# A nanobody interface with Gar1

Gar1 from Thermoplasmata is a component of the H/ACA RNA-protein complex, which converts uridine in RNA to pseudouridine. The site considered here centres on a strand, the loop that follows it and a neighbouring loop.

Target sequence: MELLGIVEGITSEGHALVRCASVPELGSAVFDKDRNRIGSVKRILGPVDEPYASVSGEGVSGSLKGAKVYSGQGGNNGRNRGKGRKH

Starting nanobody (VHH): QVQLQESGGGLEQPGGSLRLSCATSGVIGRILAMGWYRQAPGKQRELVATFLGSDRIKYADFVEGRFTISRDNAKNTVYLQMNGLRPEDTAVYYCHALIGSGGWEEYNQYWGQGTQVTVSS

Computed backbone of the complex, before any changes:
Amino acid sequence: MELLGIVEGITSEGHALVRCASVPELGSAVFDKDRNRIGSVKRILGPVDEPYASVSGEGVSGSLKGAKVYSGQGGNNGRNRGKGRKH
Amino acid sequence: QVQLQESGGGLEQPGGSLRLSCATSGVIGRILAMGWYRQAPGKQRELVATFLGSDRIKYADFVEGRFTISRDNAKNTVYLQMNGLRPEDTAVYYCHALIGSGGWEEYNQYWGQGTQVTVSS
Repeated sequence: MELLGIVEGITSEGHALVRCASVPELGSAVFDKDRNRIGSVKRILGPVDEPYASVSGEGVSGSLKGAKVYSGQGGNNGRNRGKGRKH
Repeated sequence: QVQLQESGGGLEQPGGSLRLSCATSGVIGRILAMGWYRQAPGKQRELVATFLGSDRIKYADFVEGRFTISRDNAKNTVYLQMNGLRPEDTAVYYCHALIGSGGWEEYNQYWGQGTQVTVSS
């Protein structure tokens, strides 16, 4: 697992907003420090030199604010949808 | 519509070299990431090398200085120079990009179709 970044907050839609230390693939599985699955990367946004990831999933809660979260290659969301298509 | 097209794959001997190219078209927004992943049979796709943000480059540890990523902004093309090839470098190599849609600095993910690199044992 690679450090994805630090959770800066939870959005009104219930997503963890992570200030990226590393830039993930869309759809990457996201884990806490104990390897519990939090969810997956839904969006990547922000300036090219200060990107953020929006993470959605059942493991997202307000207790994540300030926590380090990690991206992993072995996530069960292994199907990638981003083959050059819009949507 | 953004399109990524790879070329330059092929069959090579151990210790040999190949240069992969990825031509881009249809880019309107800023590029957050652009580079190369690979996938060997029975393995998960893994990062090889990528440009990040304005001027950063990241290489996977297994590259060990053998591969160099570069770009030609006038041709909208990213290259991977692969030297010191080993049989374990055998994989399909994919161009990958995270590119903005113009207005909101949200990034979409794009993949090329892949180019086969085979290094004989």

All structures and outcomes here are computed predictions, and none comes from an assay. Numbering is sequential along each chain, not by an antibody scheme.

On the target, the strand spans Arg43 to Leu45, the following loop Gly46 to Pro51, and the neighbouring loop Ala21 to Leu26. Each candidate carries edits to the binder and is compared with the template, the best design so far. Only a superior candidate's edits are carried forward.

## CDR contacts around target Val48

Gly53Lys/Arg56Gly is inferior by the score. Both CDR2 positions originally just graze target Val48 and Asp49. The candidate cannot be placed reliably, so contacts do not explain the loss.

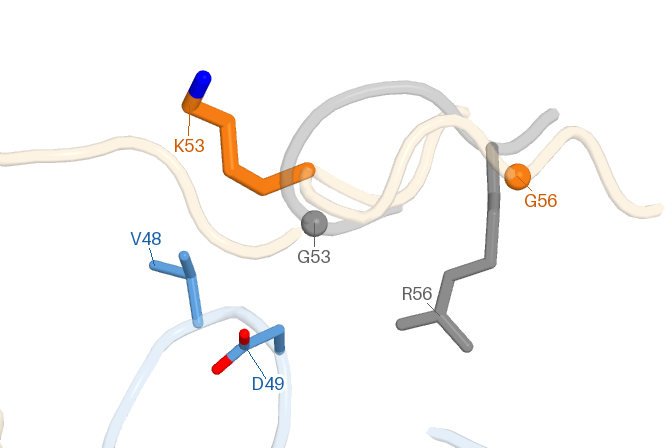
Gly53Lys/Arg56Gly near target Val48 and Asp49, with old side chains gray, new ones orange and target residues blue. Each close-up shows one of several predicted models, with close polar atoms joined by dashes; the text goes by what most predictions agree on, which may be fewer bonds.

Leu32Tyr/Leu98Thr/Glu105Lys is far less likely to bind, by the model. In the template, Leu32 rests against target Val23, Val48 and Pro51, Leu98 meets target Ile44, and Glu105 shares a backbone hydrogen bond with target Gly46. No dependable pose emerges. Making two hydrophobic contacts more polar may be costly, but the charge reversal could also contribute.

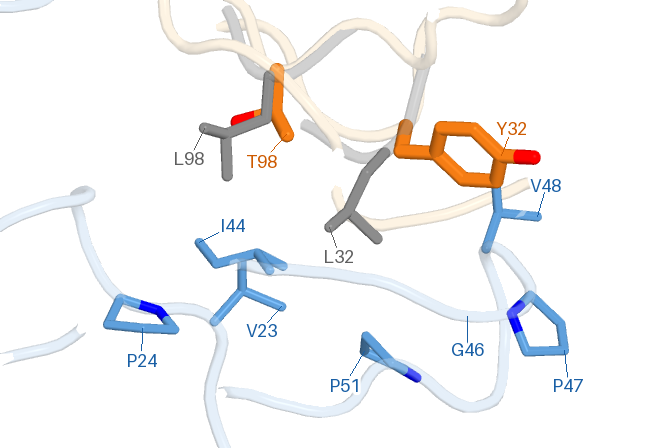
Leu32Tyr/Leu98Thr overlaid on the template's pose, near target Val23, Ile44, Val48 and Pro51.

By the score, Arg30Ala/Tyr107Ile/Asn108Leu is far inferior. Binder Tyr107 pairs its backbone with target Ile44, lies against Ile44, Leu45, Gly46 and Val48, and hydrogen-bonds to the backbone of the last two. Binder Arg30 contacts target Val48, while Asn108 only brushes target Leu26. The candidate's placement is uncertain, and loss of the well-connected tyrosine is a plausible cause.

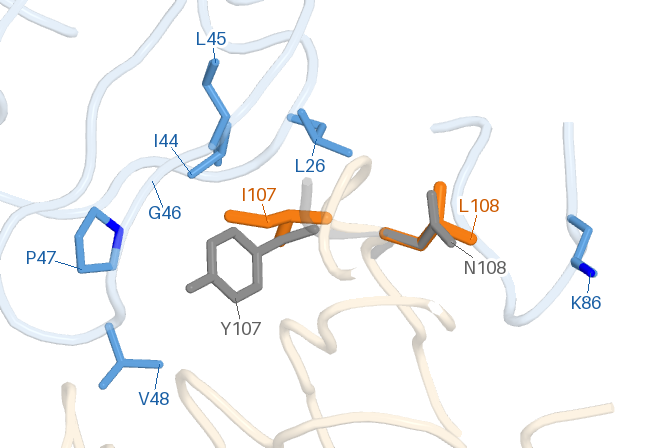
Tyr107Ile/Asn108Leu overlaid on the template's pose, near target Leu26 and Ile44 to Val48.

## The hydrophobic surface at target Val23, Ile44 and Pro51

Leu98Phe is more likely to bind, by the model, and becomes the template. Where this CDR3 leucine reaches only target Ile44, phenylalanine also meets Val23, Pro24, Glu25 and Leu26. The larger ring probably helps by bridging the strand and the neighbouring loop.

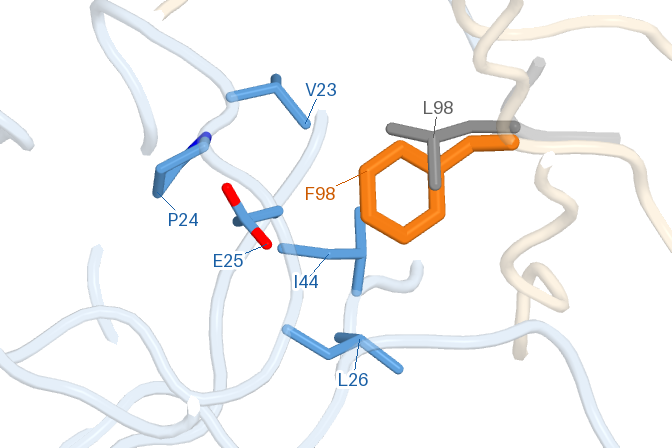
Leu98Phe with target Val23 to Leu26 and Ile44.

Gly29Ser/Leu52Phe/Phe98Leu is superior by the score and takes over as template, undoing the previous edit. The pose shifts. Binder Phe52 covers target Ser22, Val23 and Pro51, where leucine meets only Val23, and binder Ala33 now reaches Val23 too. The restored Leu98 keeps only target Pro24 and Ile44, and position 29 has no consistent contact before or after. Broader CDR2 packing is the likely benefit, although no edit is isolated.

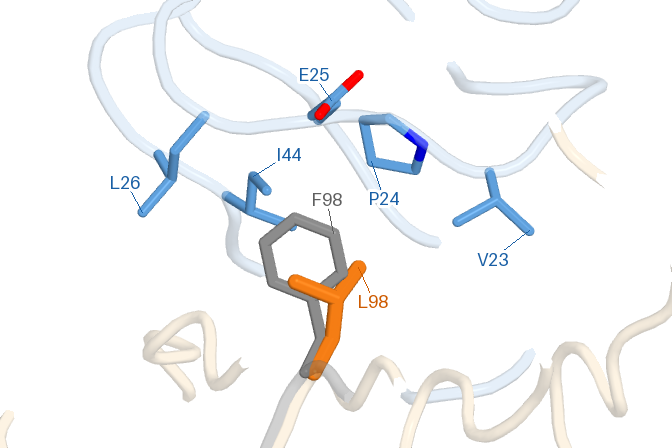
Phe98Leu with target Val23 to Leu26 and Ile44.

Leu32Ile, in CDR1, is far inferior by the score. Both isomers contact target Val48 and Pro51, but binder Ala33 loses target Val23 and binder Tyr107 loses its packing against Val48. Binder Asp55 also leaves the like-charged target Asp49, evidently without compensating. Branching nearer the backbone may disturb the surrounding fit.

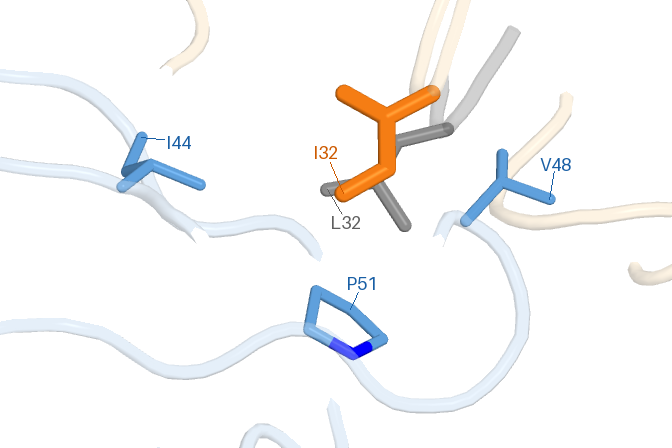
Leu32Ile with target Ile44, Val48 and Pro51.

## Polar contacts and packing along the target's loops

With Ile31Phe/Ser54Asn, the nanobody is much less likely to bind, by the model. Position 31 hardly touches target Val48 in either form. Binder Asn54 keeps a hydrogen bond to target Asp49 and adds contact with Val48, but lacks serine's backbone hydrogen bond. The pose moves: binder Phe52 loses target Ser22 and Pro51, and binder Leu32 replaces Ala33 against target Val23. This rearrangement may explain the decline.

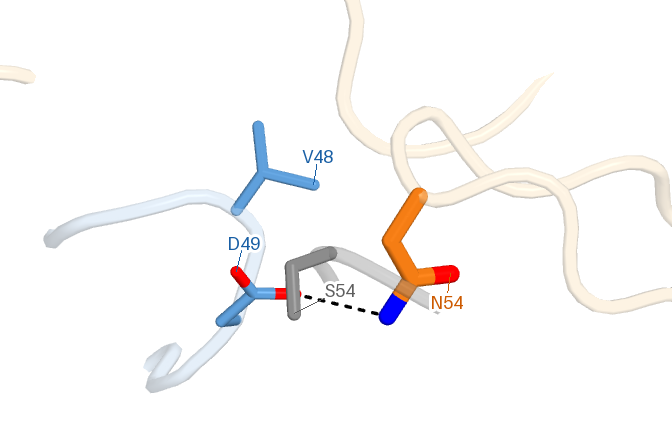
Ser54Asn with target Val48 and Asp49.

Lys58Gly/Tyr107Asp is far inferior by the score. It removes a lysine that hydrogen-bonds to the backbone of target Ala21 and the ring lying along target Ile44 to Val48, and no reliable pose results. A short, charged aspartate presumably suits that largely nonpolar surface poorly, although either edit could contribute.

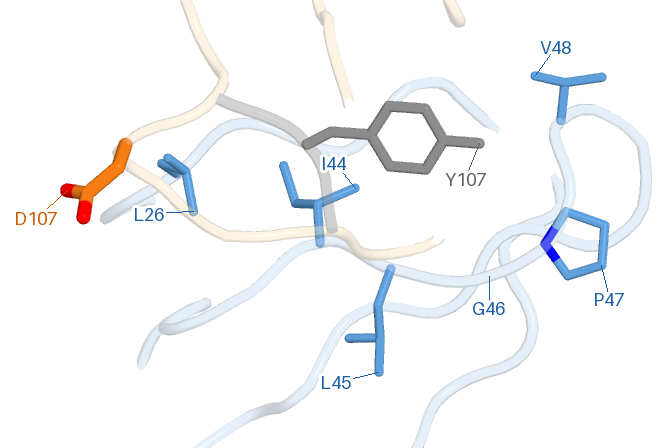
Tyr107Asp overlaid on the template's pose, near target Leu26 and Ile44 to Val48.

By the model, His96Ile is less likely to bind. This CDR3 histidine only skims target Val23, and isoleucine makes no consistent target contact. So small a contact change leaves the result unexplained.

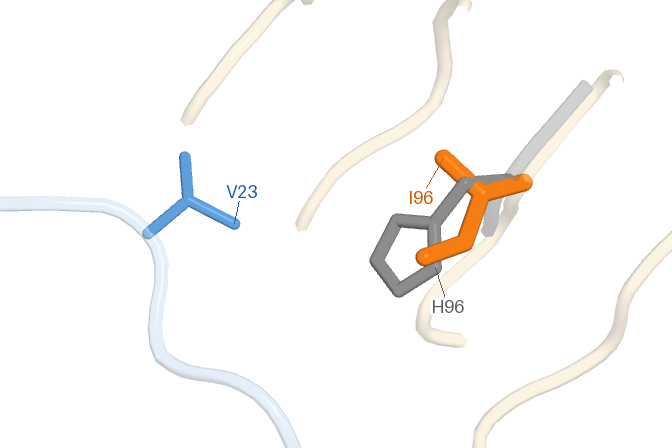
His96Ile with target Val23.

The candidate Arg30Gln/Leu98Ala is inferior by a wide margin in the score. Glutamine preserves arginine's contact with target Val48, whereas alanine gives up target Pro24 and Ile44, and the pose shifts. A gap at binder position 98 is the likelier cause, though the edits are not separated.

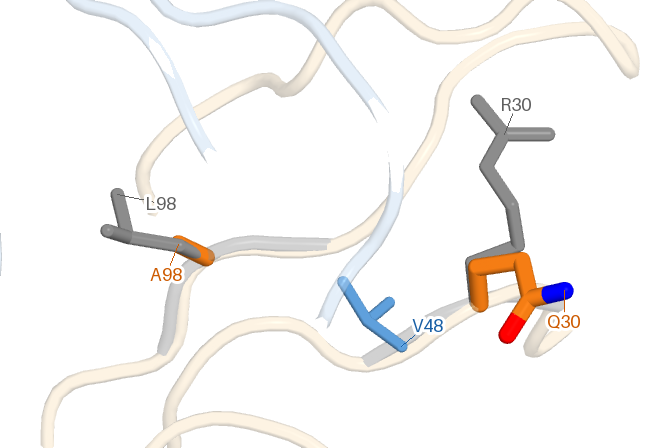
Arg30Gln/Leu98Ala near target Val48, with the template overlaid on the new pose.

## CDR2 and CDR3 across the strand and loops

Phe52Leu/Glu105Thr/Glu106Ile is far less likely to bind, by the model. In the template, Phe52 covers target Ser22, Val23 and Pro51, Glu105 lies against target Gly46 and Pro47, and Glu106 forms a salt bridge with target Arg43. The candidate has no trustworthy placement, perhaps because aromatic packing and charge pairing are removed together.

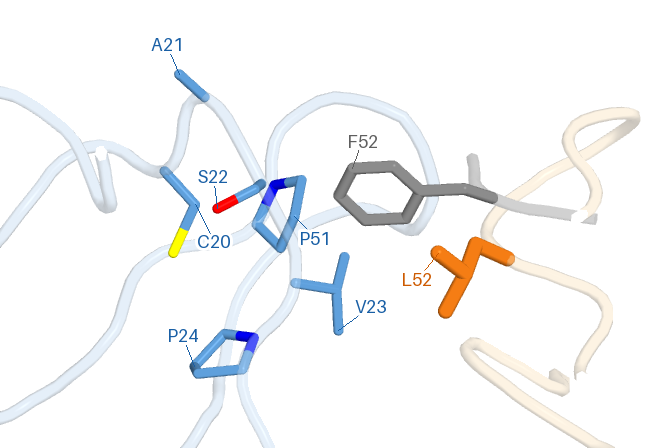
Phe52Leu with target Cys20 to Pro24 and Pro51.

Leu98Tyr/Glu105Tyr is far inferior by the score. Binder Tyr98 adds contacts with target Val23 and Leu26 and hydrogen-bonds to the backbone of Pro24 and Leu26. Binder Tyr105 retains the backbone bond to target Gly46 and the packing against Gly46 and Pro47. These contacts do not account for the loss; burying a hydroxyl or removing a negative charge might.

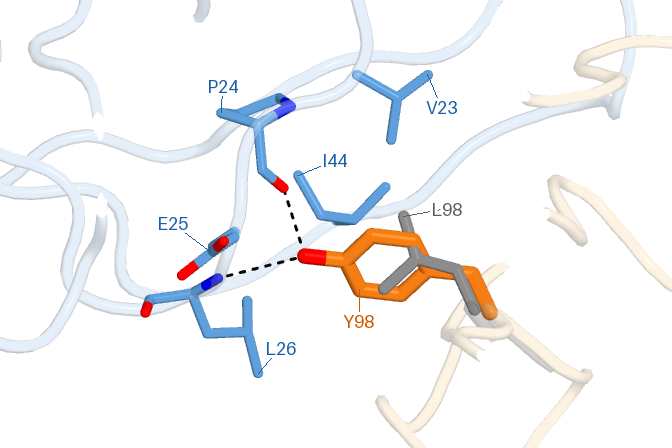
Leu98Tyr with target Val23 to Leu26 and Ile44.

Arg56Ser/Glu105Asp/Tyr107Leu leaves the nanobody much less likely to bind, by the model. Binder Arg56 is peripheral, but Glu105 and Tyr107 pair their backbones with target Gly46 and Ile44, respectively. The pose becomes uncertain, as in the earlier candidates lacking a ring at 107. This suggests the ring matters, although each carries other edits.

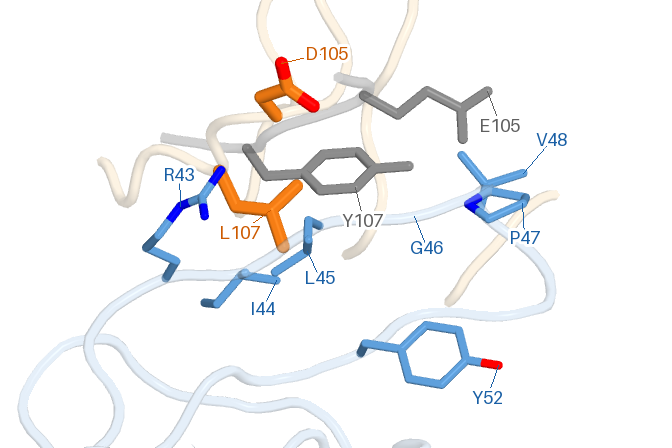
Glu105Asp/Tyr107Leu overlaid on the template's pose, near target Arg43 to Val48.

Gly53Ala/Ser54Arg is inferior by the score. Position 53 stays at the fringe of target Val48 and Asp49, while arginine replaces serine's hydrogen bonds to Asp49 with a salt bridge. A long, flexible charged partner may be a poor substitute for those close bonds.

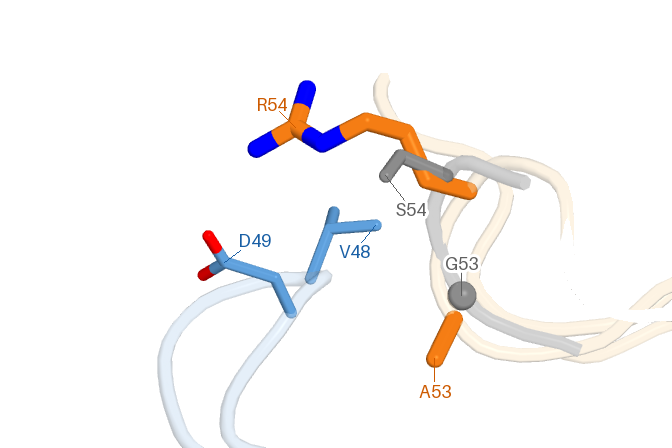
Gly53Ala/Ser54Arg near target Val48 and Asp49, with the template overlaid on the new pose.

By the model, Phe52Tyr is far less likely to bind. The ring keeps target Val23 but loses Ser22 and Pro51 as the pose shifts. Binder Leu98 loses target Pro24, and binder Leu32 replaces Ala33 against target Val23. The added hydroxyl appears to fit this patch poorly.

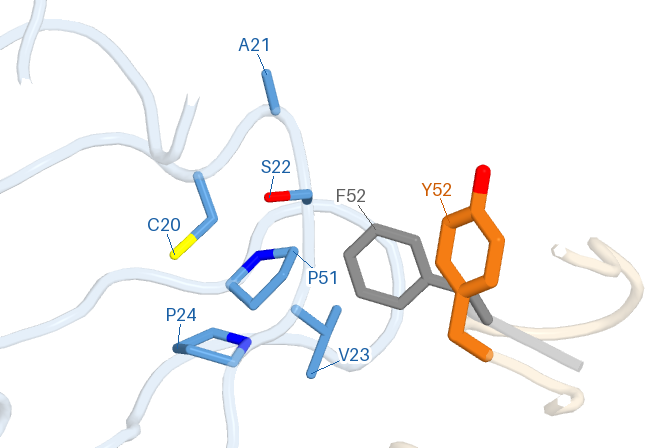
Phe52Tyr with target Cys20 to Pro24 and Pro51.

Thr50Ser/Tyr107Trp is superior by the score and becomes the template. Position 50 only grazes target Val23 either way. Tryptophan retains backbone pairing with target Ile44, packing against Ile44, Leu45 and Val48, and a hydrogen bond to the Gly46 backbone. It gives up packing against Gly46 and the bond to Val48. The broader ring may cover the hydrophobic strand better, but neither edit is tested alone.

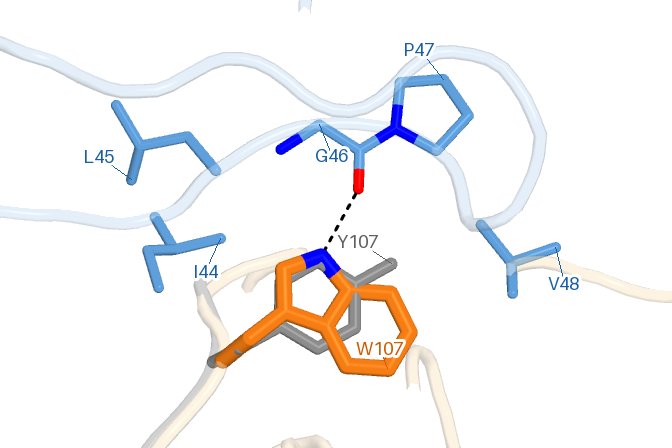
Tyr107Trp with target Ile44 to Val48.

## The whole interface

The best design carries Gly29Ser/Thr50Ser/Leu52Phe/Tyr107Trp. By the model, it is far more likely to bind than the starting nanobody, and its interface is predicted with confidence.

Final sequence: QVQLQESGGGLEQPGGSLRLSCATSGVISRILAMGWYRQAPGKQRELVASFFGSDRIKYADFVEGRFTISRDNAKNTVYLQMNGLRPEDTAVYYCHALIGSGGWEEWNQYWGQGTQVTVSS

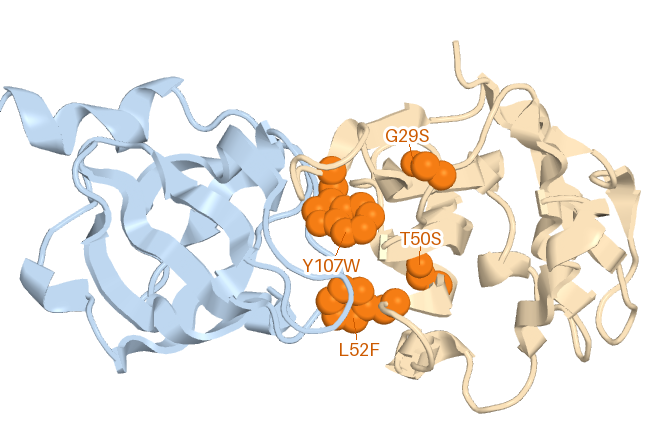
The final complex, with the target pale blue, the binder pale orange and side chains that differ from the start as orange spheres.

Along the target strand, the predictions favor a large aromatic residue at binder position 107, backbone pairing with target Ile44 and Gly46, and binder Glu106 opposite target Arg43. Over target Val23, Pro24, Ile44, Val48 and Pro51, they favor well-fitted hydrophobic binder residues: Phe52, Leu32 and Leu98. Phenylalanine at 98 helps alongside Leu52 but is untested with Phe52. The favored designs also keep a small Ser54 hydrogen-bonded to target Asp49, and the unedited framework residues Tyr37 and Arg45 against target Glu25.

Single edits argue against isoleucine at binder positions 32 and 96 and tyrosine at 52. Combined edits argue, less directly, against nonaromatic residues at 107, small or hydroxyl-bearing residues at 98, larger residues at 54 and replacement of Glu105. Overall, the predictions favor close fit over added contacts alone.